# Shaping a nanobody against a DinB family protein

The target, a DinB family protein from Roseobacteraceae: MNNPLIGPDWVRLMARYNAWQNRWLMPAILSLPPGEAERDRGAFFGSIRKTVSHLLWADEIWLSRFVGAARDGGGIAGSVDWAADIEDWAARRPGVDADIVAWAQDLTDCAGDLTWHSPMLGRQVSKPKGLLFTHFFNHQTHHRGQVHAMLTALGIETGASDVAFMPEDA

The starting nanobody: EVQLVESGGGLVQPGGSLTLSCAASGFISSDDIVAWYRQAPGKKRELVAFIDKDDDTPYMDSVKGRFTISRDNAKNSVYLQMNSLRAEDTAVYYCAAFDIKRKSKSWGQGTLVTVSS

Predicted structure:
């Protein structure tokens, strides 16, 4: 018997959590002095702007696969320039978050596989939806953690990240 | 670039109220993000509250229910009503406006709020 790893209510929770966290992240990043978002701080993608650009790219590309309208987003190397600057990211992030929430609200189950064409592998790939949705939200939290670390090193207080205390109206 | 000037800070007893004002030298679009920050000595700067382009007004958890952010577009002004003040609210408060379309940012010089007996 193949039980899904996760259910739609978990996906809805994580979609709201992503949106809640990005809502607070945006003014924190926008508050940076000129040049500070571009400065290489030793993170995996170097800077705050490149990291949030990579996140935006990954979310748009993965969501397109989940909704059956897969997009060619190039590759990881180009992902750091998916948003040209923090203002471009700030203009686009809320719409992607709303689309993720809407997708999660329409989700009826997490059973079965998703098949998509992997540009990196040059072939069709098939993986369980539960794994891919877990990957999607884990990836968000992973890189958002890198951004929080860069912000706190700059003396900018980051808000609470505890999902257990997320407001019900988030 | 718009210049911002905060006012309304001062000394107040615990449980008291203050209204902070942020006057802009020019037009602030309804599409701009406007925010209040605070920083106490030796602490990181905190985002207290902001108004996004859709007029939603998120607040940090410790001020929810006590503080209200608002804007008056006719006066090019942003306000922070602070009620039920506590000692931990003591900080320099800064107003900011972010014009995402024109990629410009404006900051005030800060106004000190001291909550003490």

The site centers on a target helix bearing Arg23, Trp24, Met26, Pro27, Leu30 and Ser31. The nanobody's CDR2 meets the Arg23 end and CDR1 touches Met26, while CDR3 covers Leu30 and reaches the acidic pair Asp85 and Glu87. Framework residues also contact the helix and a target loop around Glu157.

All structures and outcomes here are computed, so every change in binding is a prediction rather than a measurement. Residues are numbered sequentially along each chain, and each mutant is built from, and compared with, the best design so far.

## CDR2 and the Arg23 end of the helix

The first mutant has methionine in place of Asp52, a CDR2 residue with no lasting target contact. The substitution is expected to enhance affinity and is carried forward. Met52 lies against the target's Arg23, which also gains a salt bridge to the binder's Asp56. Methionine probably suits the hydrocarbon stem of the arginine.

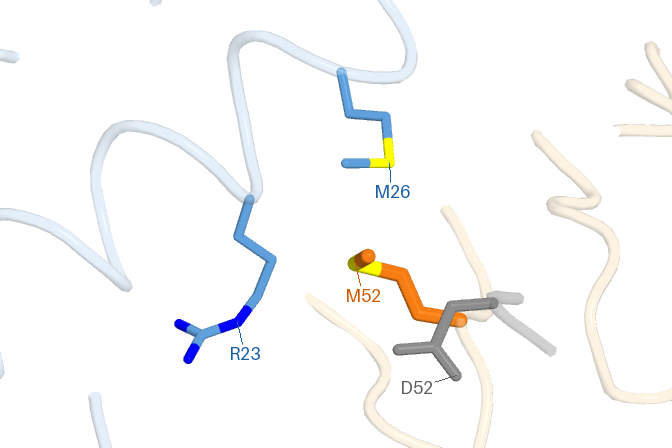
Methionine (orange) in place of Asp52 (gray), with the target's Arg23 and Met26 in blue. Dashes in these pictures mark polar contacts in a single prediction; the description keeps to bonds found in a majority of the models.

Next comes valine in place of Phe50, whose ring touches the target's Arg23, Trp24 and Pro27. The modelled interaction gets much weaker. Valine reaches only Pro27, and the binder's Pro58 loses Trp24, suggesting that this space needs a broad side chain.

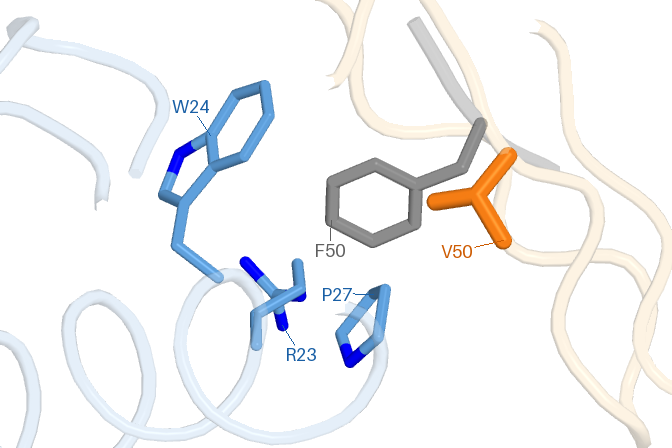
Valine in place of Phe50, beside the target's Arg23, Trp24 and Pro27.

## Along the helix, from Arg23 to Leu30

In CDR3, tryptophan goes in place of Ile100, which rests against the target's Leu30 and Ala91. Predicted affinity is far lower. The nanobody cannot be placed reliably on the target, so new contacts are unknown, but the indole may be too large to fit.

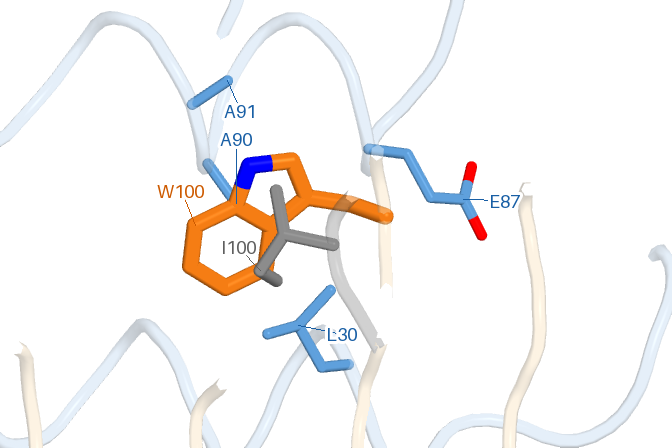
Tryptophan in place of Ile100, among the target's Leu30, Glu87, Ala90 and Ala91.

A double mutant puts methionine in place of Ile33 and glutamine in place of Met52, residues that touch the target's Met26 and Arg23, respectively. The pair is computed to be strongly unfavorable. No dependable binding arrangement emerges, and this mutant alone cannot apportion the loss.

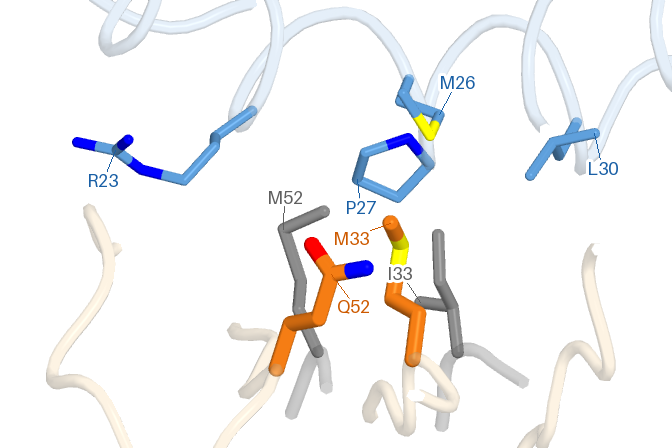
Methionine in place of Ile33 and glutamine in place of Met52, near the target's Arg23 and Met26.

Another pairs valine in place of Lys103 with asparagine in place of Lys105. On the target, Lys103 forms a salt bridge with Asp85 and touches Glu87, while Lys105 hydrogen-bonds to the backbone of Leu30 and Leu32. The change is predicted to be highly deleterious. The complex becomes uncertain, perhaps because shorter, uncharged side chains cannot maintain those polar links.

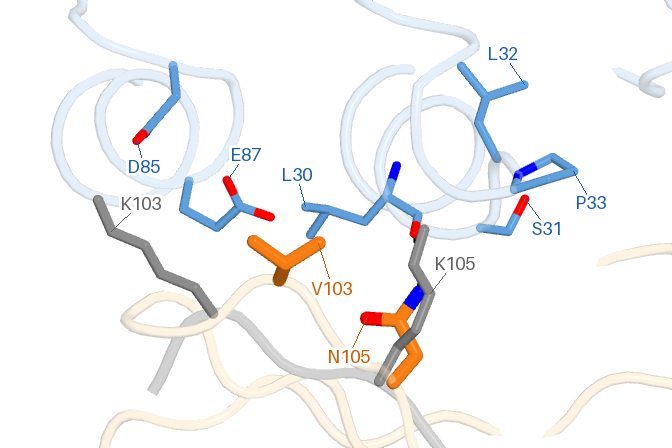
Valine in place of Lys103 and asparagine in place of Lys105, with the target's Leu30, Leu32 and Asp85.

Methionine in place of Ile33 now comes with leucine in place of Ile100. The first isoleucine meets the target's Met26, the second Leu30 and Ala91. Together they are expected to reduce affinity. Met33 adds the target's Pro27 and Leu30, and Leu100 adds Ala90, but the binder's Phe50, Met52 and Phe98 lose contact with Trp24, Arg23 and Pro27, respectively. The local gains may disturb the fit elsewhere.

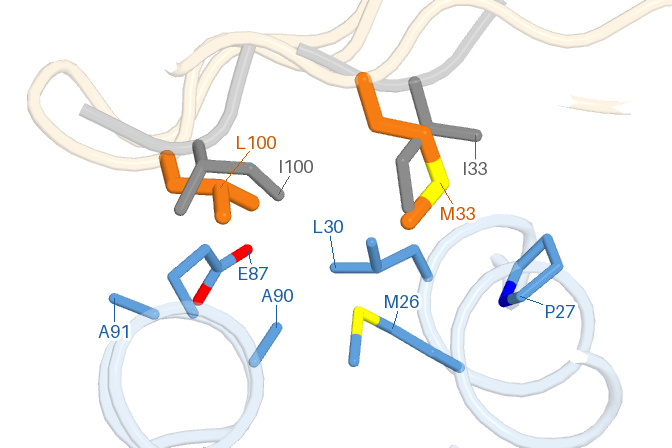
Methionine in place of Ile33 and leucine in place of Ile100, near the target's Met26, Leu30 and Ala90.

Back in CDR2, histidine in place of Phe50 accompanies phenylalanine in place of Tyr59. Phe50 spans the target's Arg23, Trp24 and Pro27, whereas Tyr59 only grazes Trp24. Predicted affinity is much lower. His50 keeps Arg23 and Pro27 and hydrogen-bonds to the Arg23 backbone, but neither new residue holds Trp24. Losing that aromatic contact plausibly outweighs the new bond, though the substitutions are not separated.

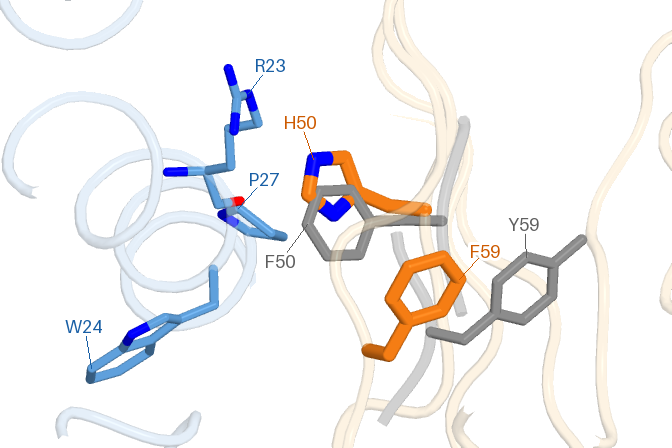
Histidine in place of Phe50 and phenylalanine in place of Tyr59, beside the target's Arg23, Trp24 and Pro27.

Glutamine in place of Met52, this time alone, alters the residue lying against the target's Arg23. This is computed to be very unfavorable. Gln52 finds no stable contact, although the binder's Asp56 now leans on Arg23. Since glutamine is about the size of methionine, nonpolar character seems to matter here.

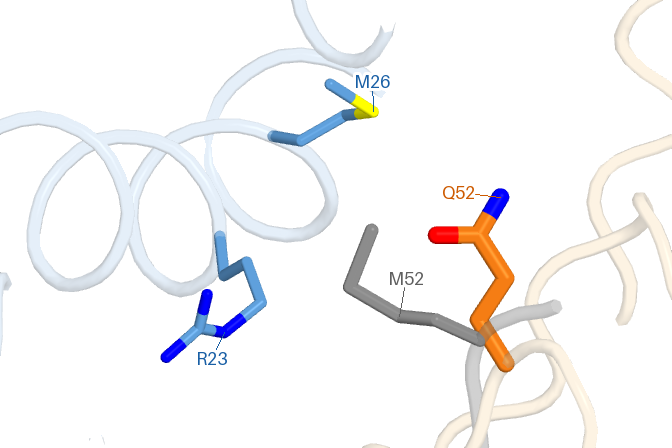
Glutamine in place of Met52, near the target's Arg23 and Met26.

## The charged contacts at Asp85 and Arg23

Serine in place of Lys103 changes only the lysine that pairs with the target's Asp85 and lies along Glu87. The modelled interaction gets far weaker. The nanobody has no well-defined position, and serine presumably lacks both the reach and the charge to engage this acidic patch.

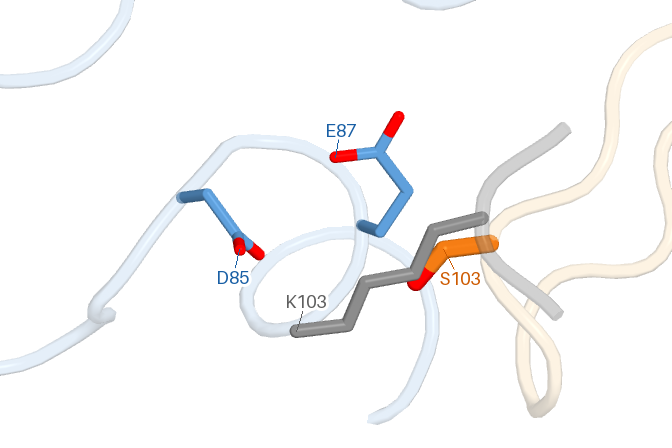
Serine in place of Lys103, with the target's Asp85 and Glu87.

Isoleucine in place of Asp56 changes the salt-bridge partner of the target's Arg23. Predicted affinity is far higher, and Ile56 joins Met52 in the best design so far. The isoleucine only brushes Arg23, while the binder's Tyr37 loses a hydrogen bond to the Pro27 backbone and its Trp107 parts from Ser31. These contacts do not explain the gain. Possibly the aspartate costs more in shed water than its salt bridge repays.

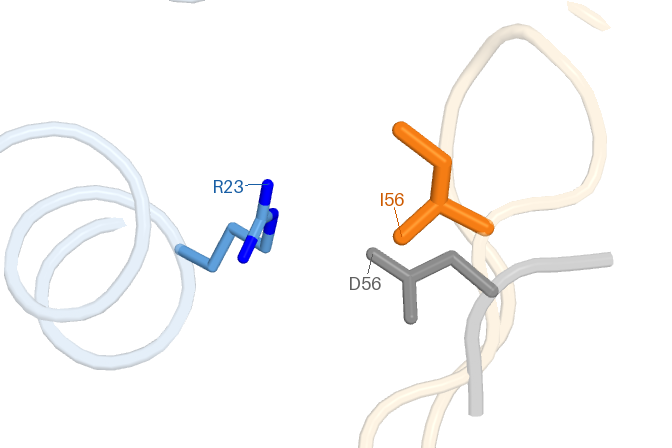
Isoleucine in place of Asp56, next to the target's Arg23.

Histidine in place of Lys103 revisits the contact with the target's Asp85 and Glu87. The substitution is predicted to be deleterious. Histidine still touches Glu87, but the Asp85 salt bridge gives way to a hydrogen bond, and the binder's Ile100 loses Leu30. A mostly uncharged ring appears to be only a partial stand-in for lysine.

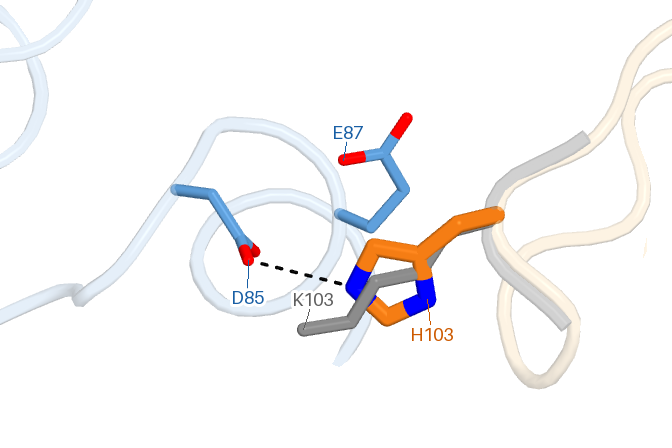
Histidine in place of Lys103, facing the target's Asp85 and Glu87.

## CDR1 and Met26

The next mutant carries arginine in place of Ile33, the CDR1 residue against the target's Met26. It is expected to reduce affinity sharply. No trustworthy complex results, possibly because a long, charged side chain sits poorly on this nonpolar patch.

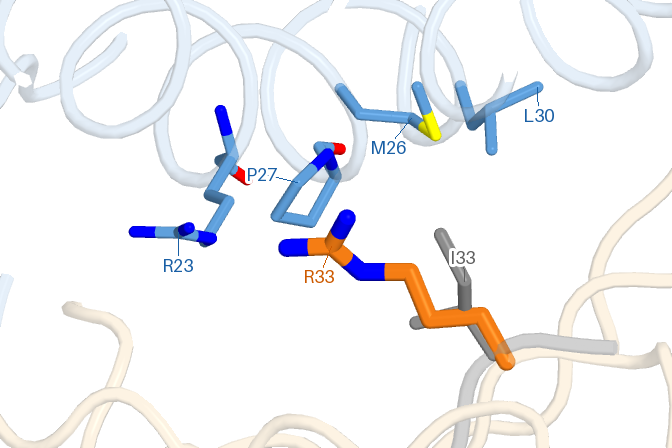
Arginine in place of Ile33, overlaid on the earlier design's pose, with the target's Arg23, Met26, Pro27 and Leu30.

Tryptophan in place of Ile33 offers the target's Met26 an aromatic neighbor. This is computed to be highly unfavorable. The binding geometry is unresolved, though crowding by the large ring is a reasonable guess.

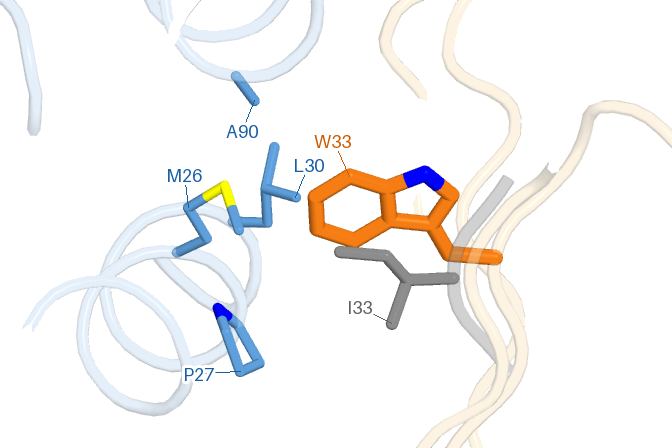
Tryptophan in place of Ile33, near the target's Met26, Pro27, Leu30 and Ala90.

With leucine in place of Ile33, the partner of the target's Met26 is exchanged for its isomer. The modelled interaction becomes much weaker. Again the nanobody's placement is unreliable. Because size and hydrophobicity hardly change, isoleucine's shape, with its branch next to the backbone, is probably what counts.

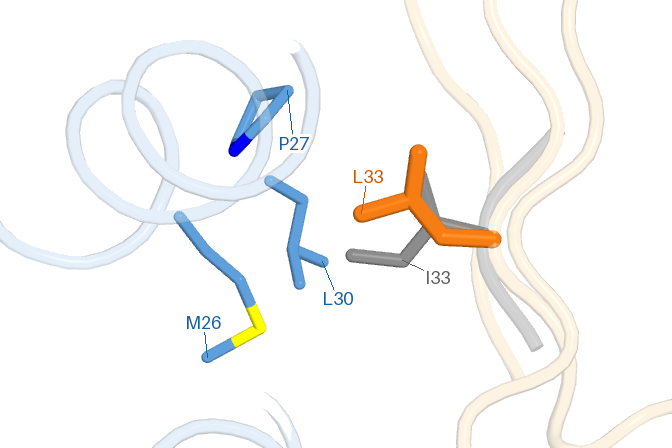
Leucine in place of Ile33, beside the target's Met26, Pro27 and Leu30.

## Across the site, from Glu87 and Pro94 to Trp24

In CDR3, phenylalanine in place of Asp99 is combined with leucine in place of Ile100. Asp99 skims the target's Glu87, and Ile100 touches Leu30 and Ala91. The pair is predicted to be beneficial, and both substitutions are kept. Phe99 stays at the margin, Leu100 adds Glu87 and Ala90, and the binder's Met52 gains the target's Pro94. Fuller packing or less negative charge near Glu87 could contribute, but neither substitution can be credited alone.

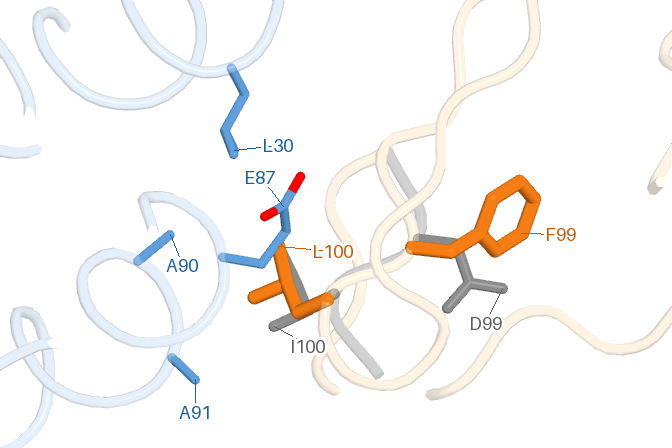
Phenylalanine in place of Asp99 and leucine in place of Ile100, with the target's Leu30, Glu87, Ala90 and Ala91.

Tryptophan goes in place of Met52, which now touches the target's Arg23 and Pro94. Predicted affinity drops steeply. Trp52 retains only Pro94, and despite added framework contacts, the binder's Phe50 loses Trp24 and its Lys105 loses a hydrogen bond to the Ser31 backbone. The rigid ring may shift the nanobody where flexible methionine adapts.

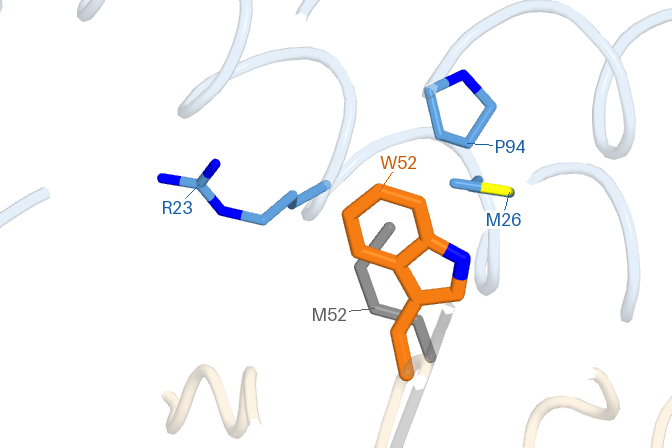
Tryptophan in place of Met52, among the target's Arg23, Met26 and Pro94.

Valine in place of Pro58 changes a CDR2 residue resting on the target's Trp24. The result is computed to be strongly unfavorable. Val58 touches Arg23 instead, while the binder's Phe50 loses Trp24, Met52 loses Pro94 and Lys105 loses its bond to Ser31. Proline's constrained ring may hold CDR2 in a shape that fits the helix.

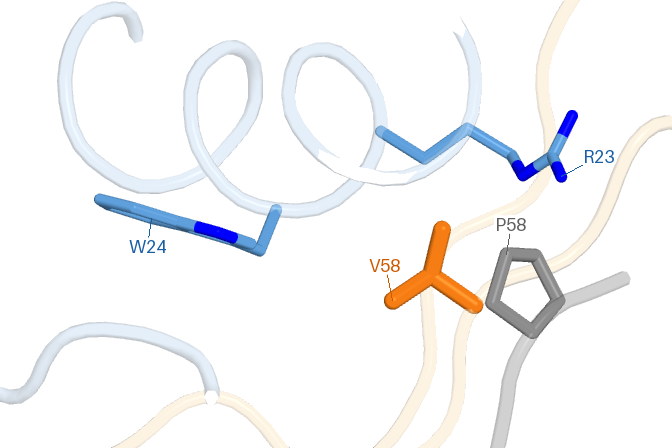
Valine in place of Pro58, beside the target's Arg23 and Trp24.

Glutamate in place of Phe99 comes with isoleucine in place of Leu100. Phe99 has only glancing contact with the target's Glu87, while Leu100 meets Leu30, Glu87, Ala90 and Ala91. The combination is predicted to be about neutral and is not carried forward. Ile100 keeps the same partners and Glu99 has no consistent one, although Met52, Lys103 and Lys105 in the binder each give up some contact. That an acid is tolerated at position 99 argues against charge repulsion as the main factor there.

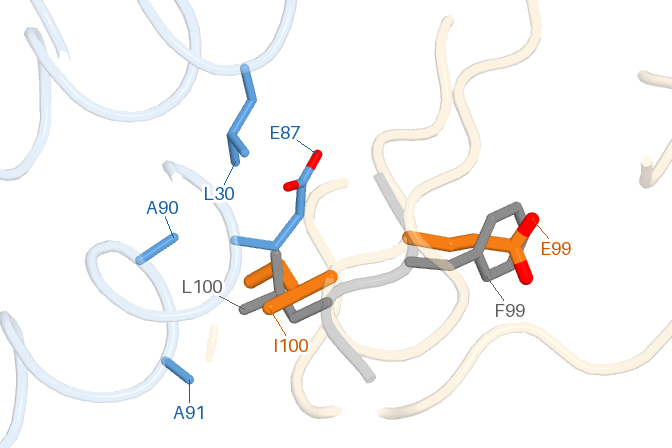
Glutamate in place of Phe99 and isoleucine in place of Leu100, with the target's Leu30, Glu87, Ala90 and Ala91.

## The whole interface

The best design overall has methionine in place of Asp52, isoleucine in place of Asp56, phenylalanine in place of Asp99 and leucine in place of Ile100. Its predicted affinity is far higher than that of the start, and its interface is modelled with confidence.

Its sequence: EVQLVESGGGLVQPGGSLTLSCAASGFISSDDIVAWYRQAPGKKRELVAFIMKDDITPYMDSVKGRFTISRDNAKNSVYLQMNSLRAEDTAVYYCAAFFLKRKSKSWGQGTLVTVSS

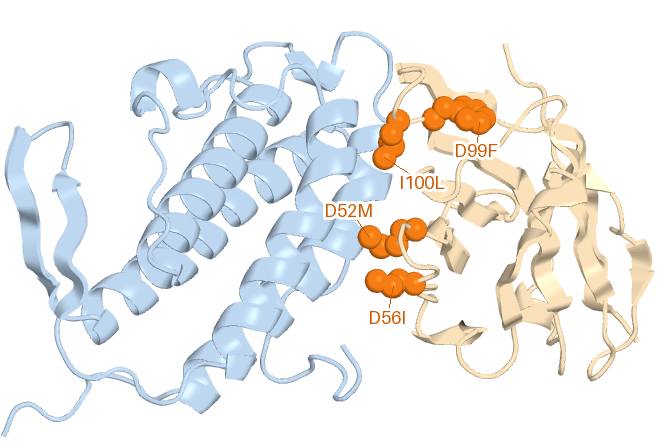
The final complex, with the target pale blue, the binder pale orange and side chains that differ from the start as orange spheres.

The predictions favor a binder that covers the target's helix with closely fitted nonpolar side chains. Phe50 spans Arg23, Trp24 and Pro27, with the binder's Leu47 and Pro58 also meeting Trp24. Position 52 does best with flexible methionine, and position 33 with isoleucine against the target's Met26. In CDR3, Phe98 covers the target's Leu30 and Ser31, while leucine or isoleucine at position 100 fits between Leu30 and Ala91.

Beyond that core, the predictions favor binder lysines at 103, for the target's Asp85, and at 105, for the backbone from Leu30 to Leu32. They disfavor shortening Lys103, aspartate at binder positions 52 and 56 despite the nearby arginine, glutamine at 52, tryptophan at 33, 52 or 100, and valine at 50 or 58. At position 33, even a substitution as mild as leucine is expected to be costly.